Mutating a nanobody against a HigA family antidote

Our target is the addiction module HigA family antidote from Novispirillum itersonii.

Here is its sequence: MTDAIDLPPPAPEHPGTVLRMEYLDPMGLSGNALAMALRVPPPRISELLRGRRGVTADTALRLGRYFGTGPELWMALQAAYDLHQVAPAVKAGITAEVPSAFGDDKATRKAHAKAIRRRLAAFTDAL

And here is the starting nanobody, numbered sequentially along the chain: QVQLQESGGGLVQAGGSLRLSCVASGRTFSLGTVVWFRQAPGKERKFVAAILRKYIVYAESVKGRFTISRDNAKNTVHLQMNSLKPEDTAVYYCHSLSPKEKKFYWGKGTQVTVSS

This is the structural model for those sequences.
Amino acid sequence: MTDAIDLPPPAPEHPGTVLRMEYLDPMGLSGNALAMALRVPPPRISELLRGRRGVTADTALRLGRYFGTGPELWMALQAAYDLHQVAPAVKAGITAEVPSAFGDDKATRKAHAKAIRRRLAAFTDAL
Amino acid sequence: QVQLQESGGGLVQAGGSLRLSCVASGRTFSLGTVVWFRQAPGKERKFVAAILRKYIVYAESVKGRFTISRDNAKNTVHLQMNSLKPEDTAVYYCHSLSPKEKKFYWGKGTQVTVSS
Repeated sequence: MTDAIDLPPPAPEHPGTVLRMEYLDPMGLSGNALAMALRVPPPRISELLRGRRGVTADTALRLGRYFGTGPELWMALQAAYDLHQVAPAVKAGITAEVPSAFGDDKATRKAHAKAIRRRLAAFTDAL
Repeated sequence: QVQLQESGGGLVQAGGSLRLSCVASGRTFSLGTVVWFRQAPGKERKFVAAILRKYIVYAESVKGRFTISRDNAKNTVHLQMNSLKPEDTAVYYCHSLSPKEKKFYWGKGTQVTVSS
């Protein structure tokens, strides 16, 4: 992804893969050395690197301080991965069953407002 | 010796656009992961966006308005900032890993001021 932004973004990689490829490998830093530097048990880092453990806020804070990135990078990578792992059918089902409160288009908002006005006492049916 | 330099800041009215650049100086070949941070006066430095080898990450507050990109030929990373708001006012910093030197670098920052 050099200087074009019109390419589709790749599927999110597990944060552990990003940690290994973008930081550990270029630095020649082992997972054990990182665990020692972060003051965490080695399995926390080894499982993260293998994709068996996600980045928690505690781990993100430690990584963010050690690498100078802030915790937000690591939490954002984890969030993107987690959302991607949700099957498209599950996402579609949620969109179908959960209405947008106020984000629908003008026609949808107008219809919703009109329906509410006609059913002044009907709030017990849906709300 | 790798140095990072930001440019492209300035004063702009709300709704306007600015394009920031982060350039690695010298004959360094490639930036690694580049992270943009911003810091408003009296506040903590906050993550804005990052570009990795295969991945782009944005803070929620800037998604859809900011676009990060890389120009390997010029060894430069850009942050295109559209639909700017007064709350985007800050000094913007870039941060990167130099793979060959195994060191992290910060730029000196560039001021972005968005007036209402």

Everything we say about binding is inferred from predicted structures, and none of it is measured.

When it comes to our first variant, L52I with R53K and Y55D, predicted binding gets far worse. In the starting design, our baseline, the nanobody's Leu52 rests against target Glu22, while its Arg53 holds that glutamate through a salt bridge and a backbone hydrogen bond. The variant has no reliable placement on the target. Lysine keeps the positive charge, but the new aspartate may be unwelcome near the target's acidic Glu13. We keep the starting design.

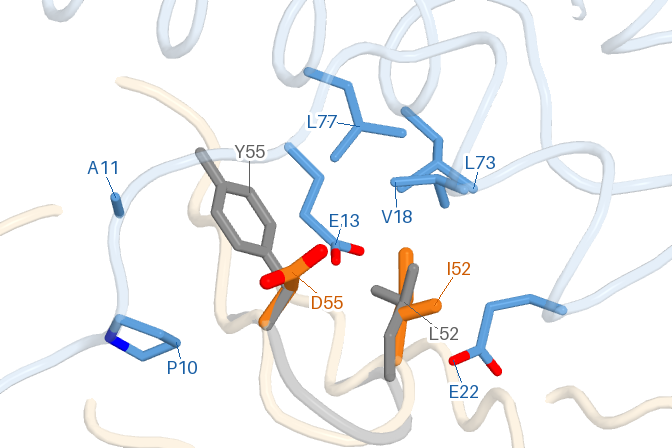
Y55D and L52I are overlaid on the baseline pose near Glu13 and Glu22, with old side chains gray, new ones orange and target residues blue. These views use one predicted model apiece and draw its polar contacts as dashes; the description keeps to bonds found in a majority of the models.

Per the model, A50F with K54W and Y55F probably impairs recognition of the target. All three rings find partners there: Phe50 meets Val18, Leu73 and Leu77, Trp54 meets Pro10, and Phe55 meets Pro12, Glu13 and Leu77. But the nanobody shifts, and despite a new salt bridge from its Lys46 to target Glu72, it gives up the Arg53 backbone hydrogen bond and packing by Thr33 and Val57. The added bulk may push it out of a better position, and the baseline stands.

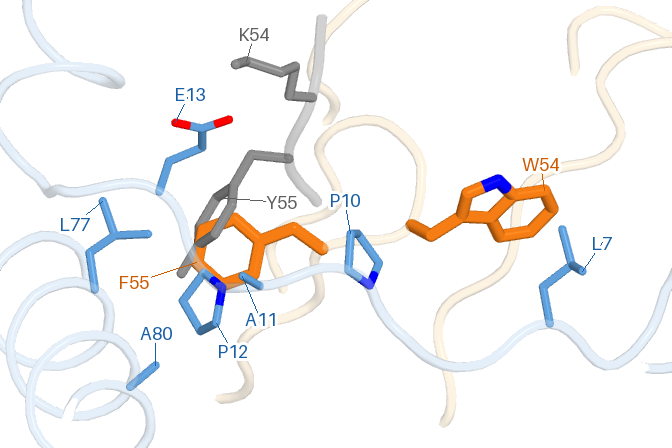
Y55F and K54W appear with target Pro10, Pro12, Glu13 and Leu77.

The predicted interaction made by the R53Y and F104V variant loses much of the baseline's strength. Tyrosine cannot form the salt bridge to target Glu22, and valine lacks the ring that lies against target Phe67. Either loss could matter, but with no trustworthy pose we have no new contacts to inspect.

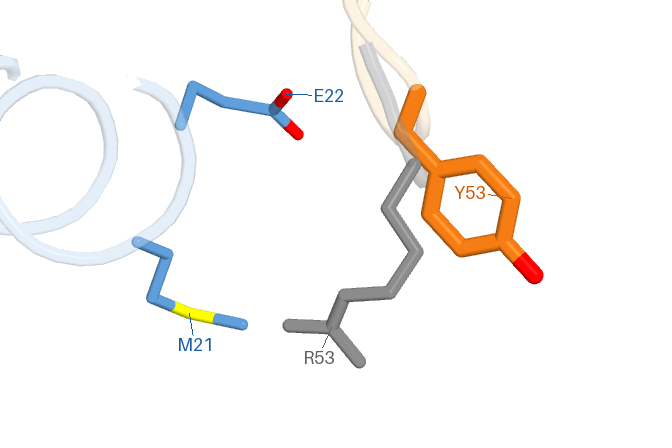
R53Y is shown beside target Met21 and Glu22.

Now, when it comes to V35T with F104Y, modelled binding gets far worse. The baseline's Val35 only grazes target Thr69, and its Phe104 leans on target Phe67. Each mutation introduces a hydroxyl, which is costly to bury without a partner. That is only a guess here, because the variant cannot be placed with confidence.

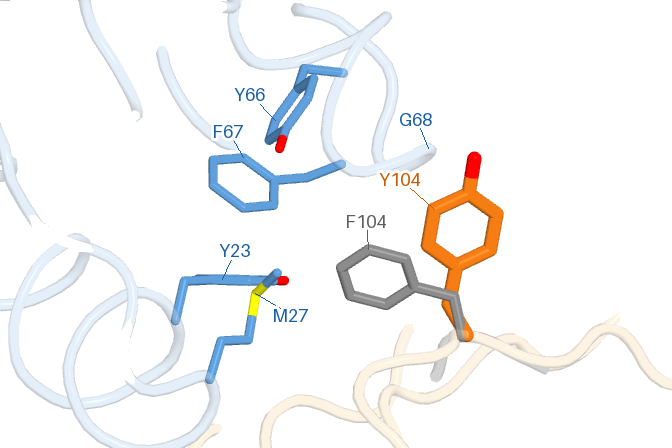
F104Y is overlaid on the baseline pose near target Tyr66, Phe67 and Gly68.

Per the model, R53M with P99V and K102W probably impairs recognition severely. The nanobody gives up the charge that pairs with target Glu22, loses the proline resting on target Pro26, and gains a large ring where its lysine brushes target Met27. No convincing complex emerges, and we cannot divide the blame.

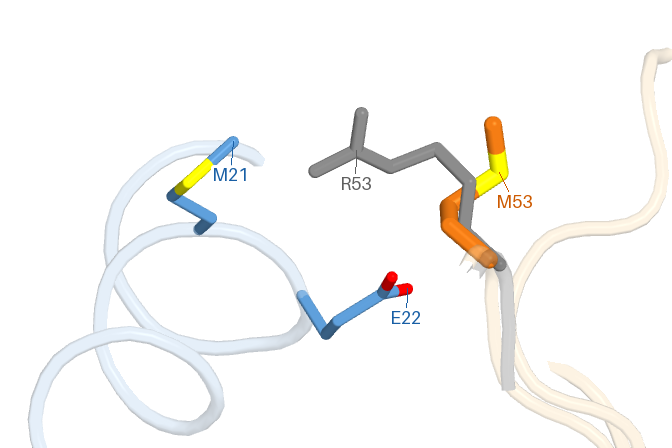
R53M appears with target Met21 and Glu22.

The interaction computed for the R53L, K54A and K102M variant is far weaker than the baseline's. Three positive charges disappear, including the partner of target Glu22, and the pose becomes uncertain. Every replacement of the nanobody's Arg53 so far accompanies a large loss, which suggests that it matters, although it never changes alone.

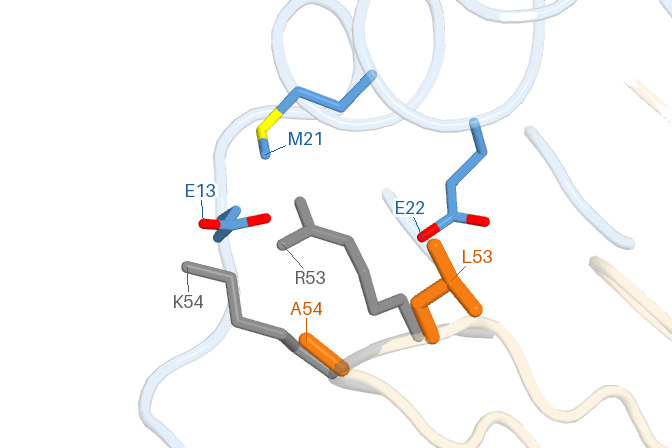
R53L and K54A are overlaid on the baseline pose near target Glu13, Met21 and Glu22.

When it comes to H95I, P99R and K102P, predicted binding gets far worse. These all sit in CDR3, the nanobody's third binding loop, where His95 touches target Gly68 and Pro99 touches target Pro26. Removing one proline and adding another could reshape the loop, though we have no dependable pose to check. Our baseline is still the starting design.

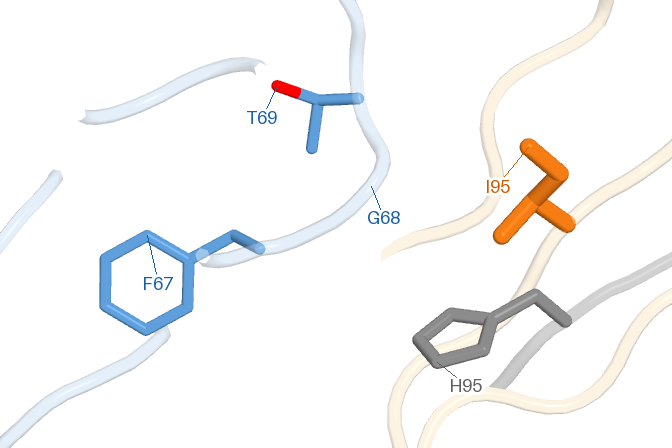
H95I is shown with target Phe67, Gly68 and Thr69.

Per the model, L31I, G32L and T33H, all in CDR1, probably enhance recognition of the target. The nanobody's Thr33 simply lies against target Tyr23. Histidine keeps that contact and also reaches target Glu22, hydrogen bonding to both its backbone and its side chain. Elsewhere, the nanobody's Leu52 gains target Tyr23, and its Lys102 bonds to the backbone of target Met27. Ile31 and Leu32 make no lasting target contact, so the longer, polar histidine is the likeliest contributor, though its neighbors may help shape the loop. We carry all three into a new baseline.

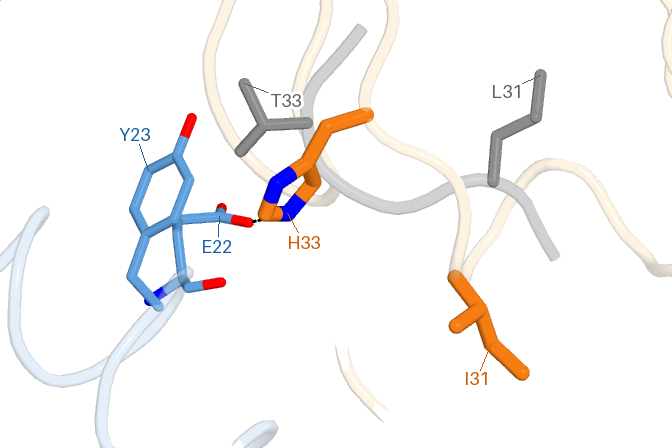
T33H and L31I appear with target Glu22 and Tyr23.

The predicted interaction made by the K54Y, H95G and L97R variant loses a great deal of strength against this baseline. The original residues all engage the target: Lys54 at Met21 and Glu22, His95 through a hydrogen bond to the Gly68 backbone, and Leu97 against Tyr23. Glycine removes a bonding side chain, and arginine brings charge to a hydrophobic contact. Either might explain why no clear pose remains.

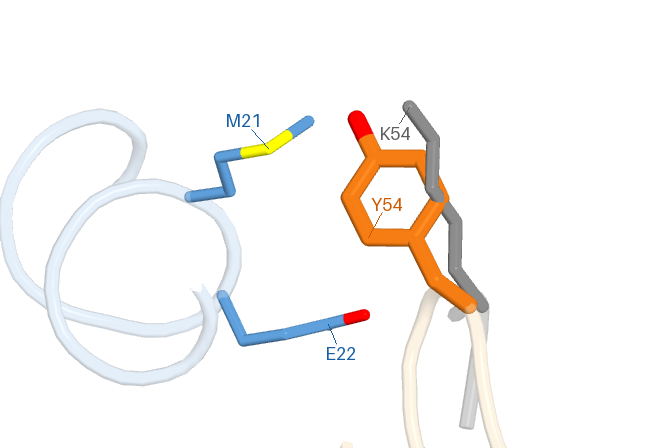
K54Y is overlaid on the baseline pose beside target Met21 and Glu22.

Now, with L52I and Y55G, modelled binding gets far worse. In this baseline, the nanobody's Tyr55 hydrogen bonds to target Glu13 and nestles against Val18 and Glu22, whereas glycine only skims target Pro10. Ile52 exchanges target Tyr23 for Val18. The nanobody moves, and its His33 and Arg53 lose hydrogen bonds to the target backbone, so the original pair may help hold them in position.

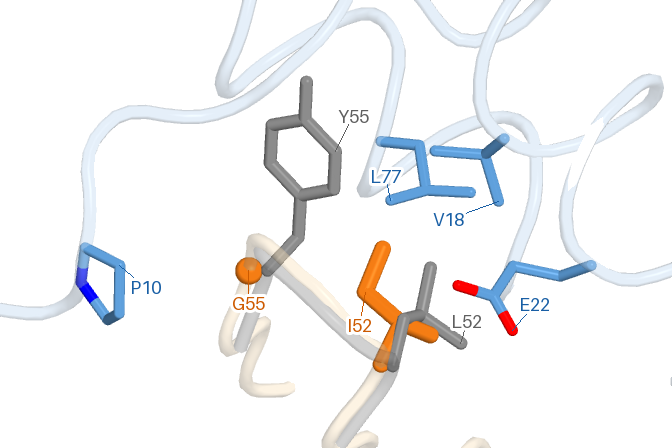
L52I and Y55G appear near target Pro10, Val18 and Glu22, with the baseline nanobody overlaid on the new pose.

Per the model, Y55K with K100R probably impairs recognition greatly. You might expect lysine to suit the target's Glu13 and Glu22, yet the variant finds no reliable pose. The nanobody's Lys100 hardly reaches target Pro26, so suspicion falls on losing Tyr55, whose ring and hydroxyl a positive charge may not replace.

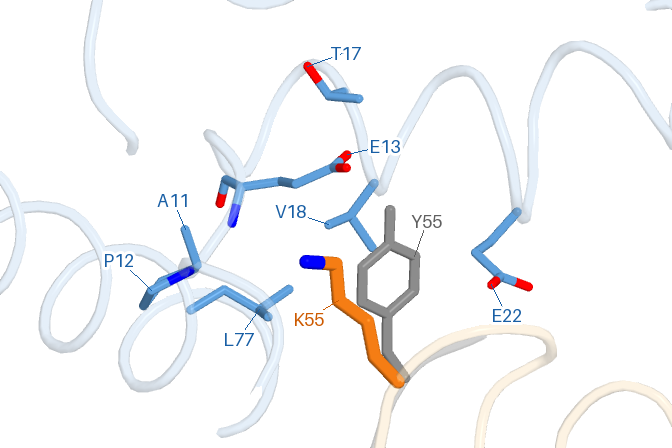
Y55K is overlaid on the baseline pose near target Glu13, Val18 and Glu22.

The interaction predicted for the V35I, Y55F and F104L variant loses strength against the baseline. The nanobody's Phe55 preserves the ring packing but lacks the hydroxyl that bonds to target Glu13. Its Leu104 scarcely reaches target Phe67 and Gly68, where phenylalanine makes firm contact. Ile35 sits more snugly on target Thr69, but apparently that does not compensate.

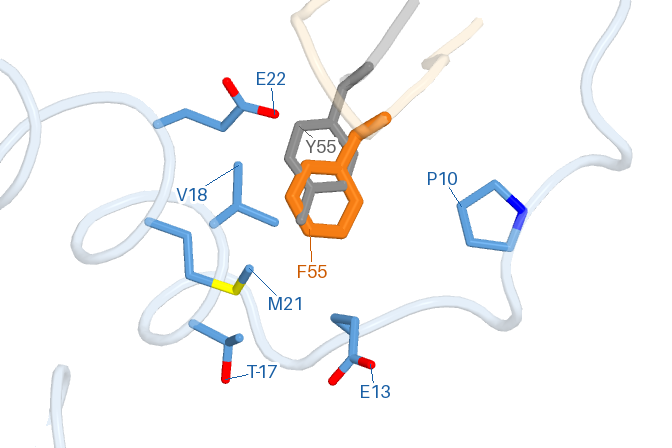
Y55F is shown with target Glu13, Val18 and Glu22.

When it comes to Y58R with L97S, predicted binding gets worse. The nanobody's position 58 only brushes target Ala76 with either residue. Serine at 97, however, largely surrenders leucine's contact with target Tyr23, and backbone hydrogen bonds linking the nanobody's His33 and Lys54 to target Glu22 disappear. Lost hydrophobic packing is a plausible cause, and we keep the baseline.

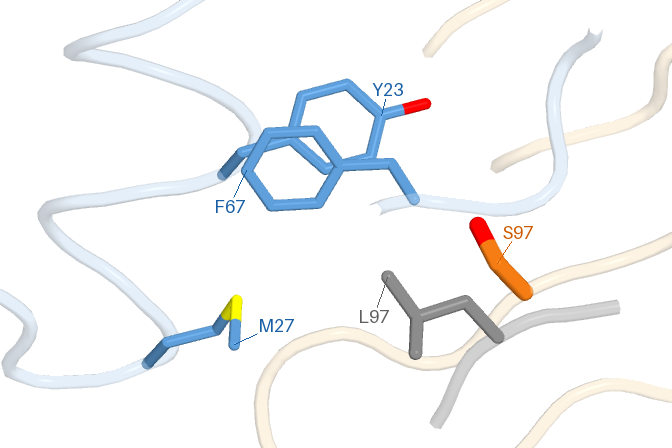
L97S appears with target Tyr23, Met27 and Phe67.

Per the model, L52G, Y55R and P99S probably do severe damage to recognition. They replace side chains that cover the target's Glu13, Val18, Glu22, Tyr23 and Pro26. Glycine and serine may also loosen their loops, but the predicted complex is too uncertain to show what happens.

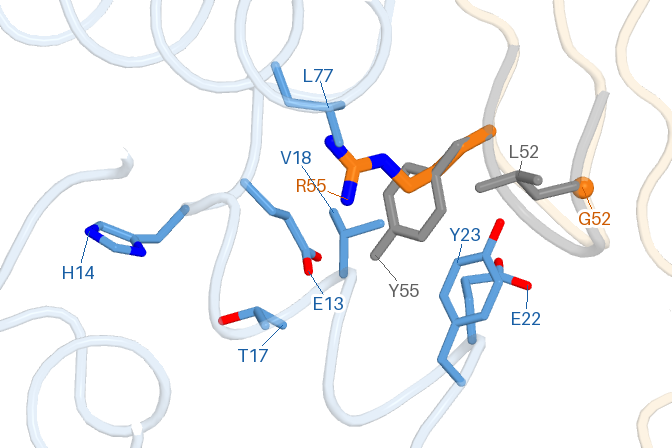
Y55R and L52G are overlaid on the baseline pose near target Glu13, Glu22 and Tyr23.

The predicted interaction made by the P99M and F104H variant gains strength over the baseline. Where the nanobody's proline touches only target Pro26, the longer, flexible methionine spreads across Tyr23, Pro26 and Met27, a largely hydrophobic patch. Its His104 keeps a ring against target Phe67 and adds a hydrogen bond to the backbone of target Tyr66. Its Leu97 now reaches Phe67 too, though His33 and Lys54 lose some packing. Either mutation could be responsible, and both join the baseline.

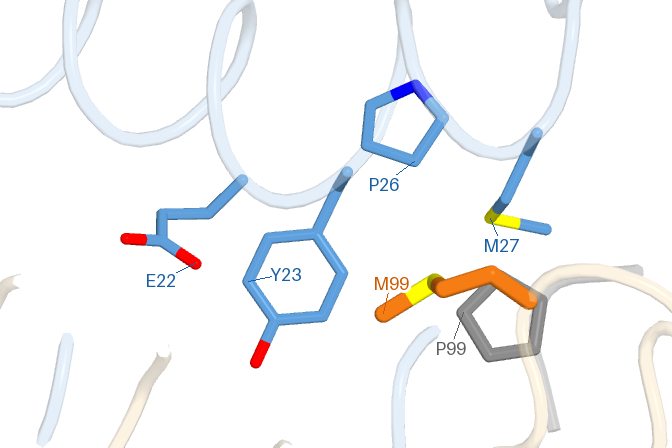
P99M is shown with target Tyr23, Pro26 and Met27.

Now, with V35L, R53P and Y55V, computed binding gets far worse. The nanobody's Pro53 still touches target Glu22, but arginine's salt bridge and hydrogen bonds are gone. Its Val55 gains a backbone hydrogen bond to Glu22 while losing tyrosine's bond to target Glu13. Leu35 reaches target Leu73, yet the pose shifts, and the extra packing seems a poor exchange for those polar contacts.

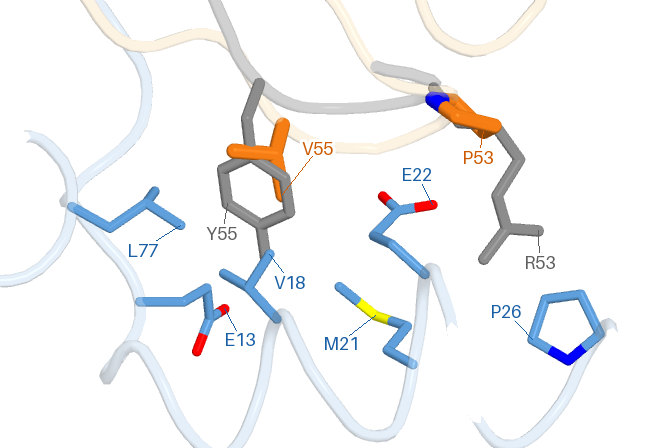
Y55V and R53P appear with target Glu13, Val18, Met21 and Glu22.

Per the model, F29D, V34M and K54R probably leave recognition intact. The nanobody's positions 29 and 34 have no persistent target contact before or after. Its Arg54 retains the positive charge and the backbone hydrogen bond to target Glu22, and adds contact with target Met21. Gains and losses elsewhere appear to cancel, and we do not carry these mutations forward.

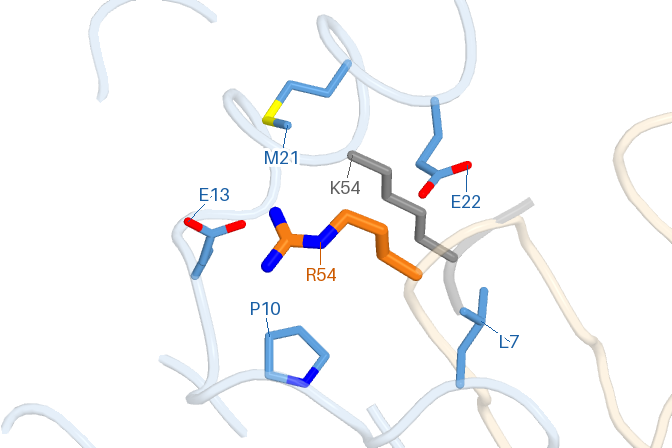
K54R is shown with target Glu13, Met21 and Glu22.

The interaction predicted for the A50I and L52I variant loses strength against the baseline. The nanobody's Ile50 presses on target Thr69 and Leu73, where alanine hardly makes contact, but its Ile52 lets go of target Glu22. The pose shifts, costing its His33 and Arg53 hydrogen bonds. Isoleucine branches close to the backbone, which may fit poorly here.

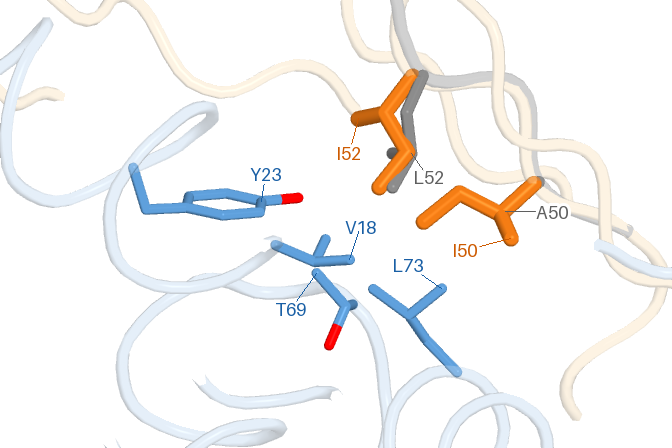
L52I and A50I appear near target Tyr23, Thr69 and Leu73, with the baseline nanobody overlaid on the new pose.

Our best design, then, carries L31I, G32L, T33H, P99M and F104H. It is predicted to bind far better than the start, with a confidently modelled interface.

Here is its sequence: QVQLQESGGGLVQAGGSLRLSCVASGRTFSILHVVWFRQAPGKERKFVAAILRKYIVYAESVKGRFTISRDNAKNTVHLQMNSLKPEDTAVYYCHSLSMKEKKHYWGKGTQVTVSS

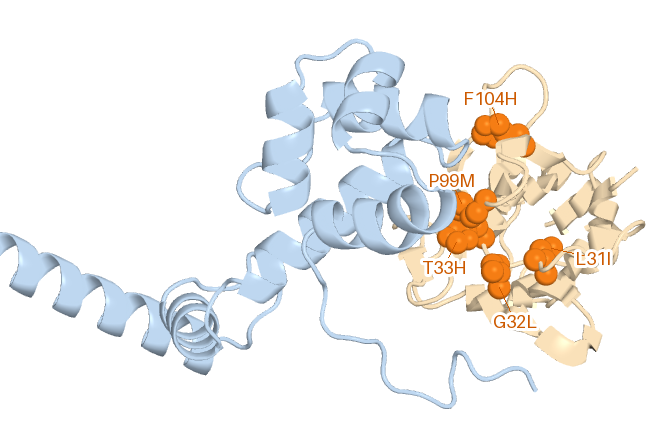
The whole final complex shows the target in pale blue and the nanobody in pale orange, with side chains that differ from the start as orange spheres.

So what does this target want? Since mutations always come in groups, our reading of each position is an inference. The predictions favor a polar network around target Glu22, supplied by histidine at nanobody position 33, arginine at 53 and the backbone at 54, where lysine or arginine serves. They favor tyrosine at 55 to bond with target Glu13, and leucine at 52 to bridge target Glu22, Tyr23 and Leu73. The nanobody's Val35, Phe37, Phe47 and Val57 lend hydrophobic cover to the target from Thr69 to Leu77.

In CDR3, the predictions favor hydrophobic Leu97 and Met99 around target Tyr23, with His95, Lys102 and His104 bonding to the target backbone at Gly68, Met27 and Tyr66, respectively. They argue against replacing the nanobody's Leu52, Arg53, Tyr55 or His95, enlarging its Ala50, or making position 97 polar. Above all, they favor added contacts that leave the hydrogen bonds around target Glu22 in place.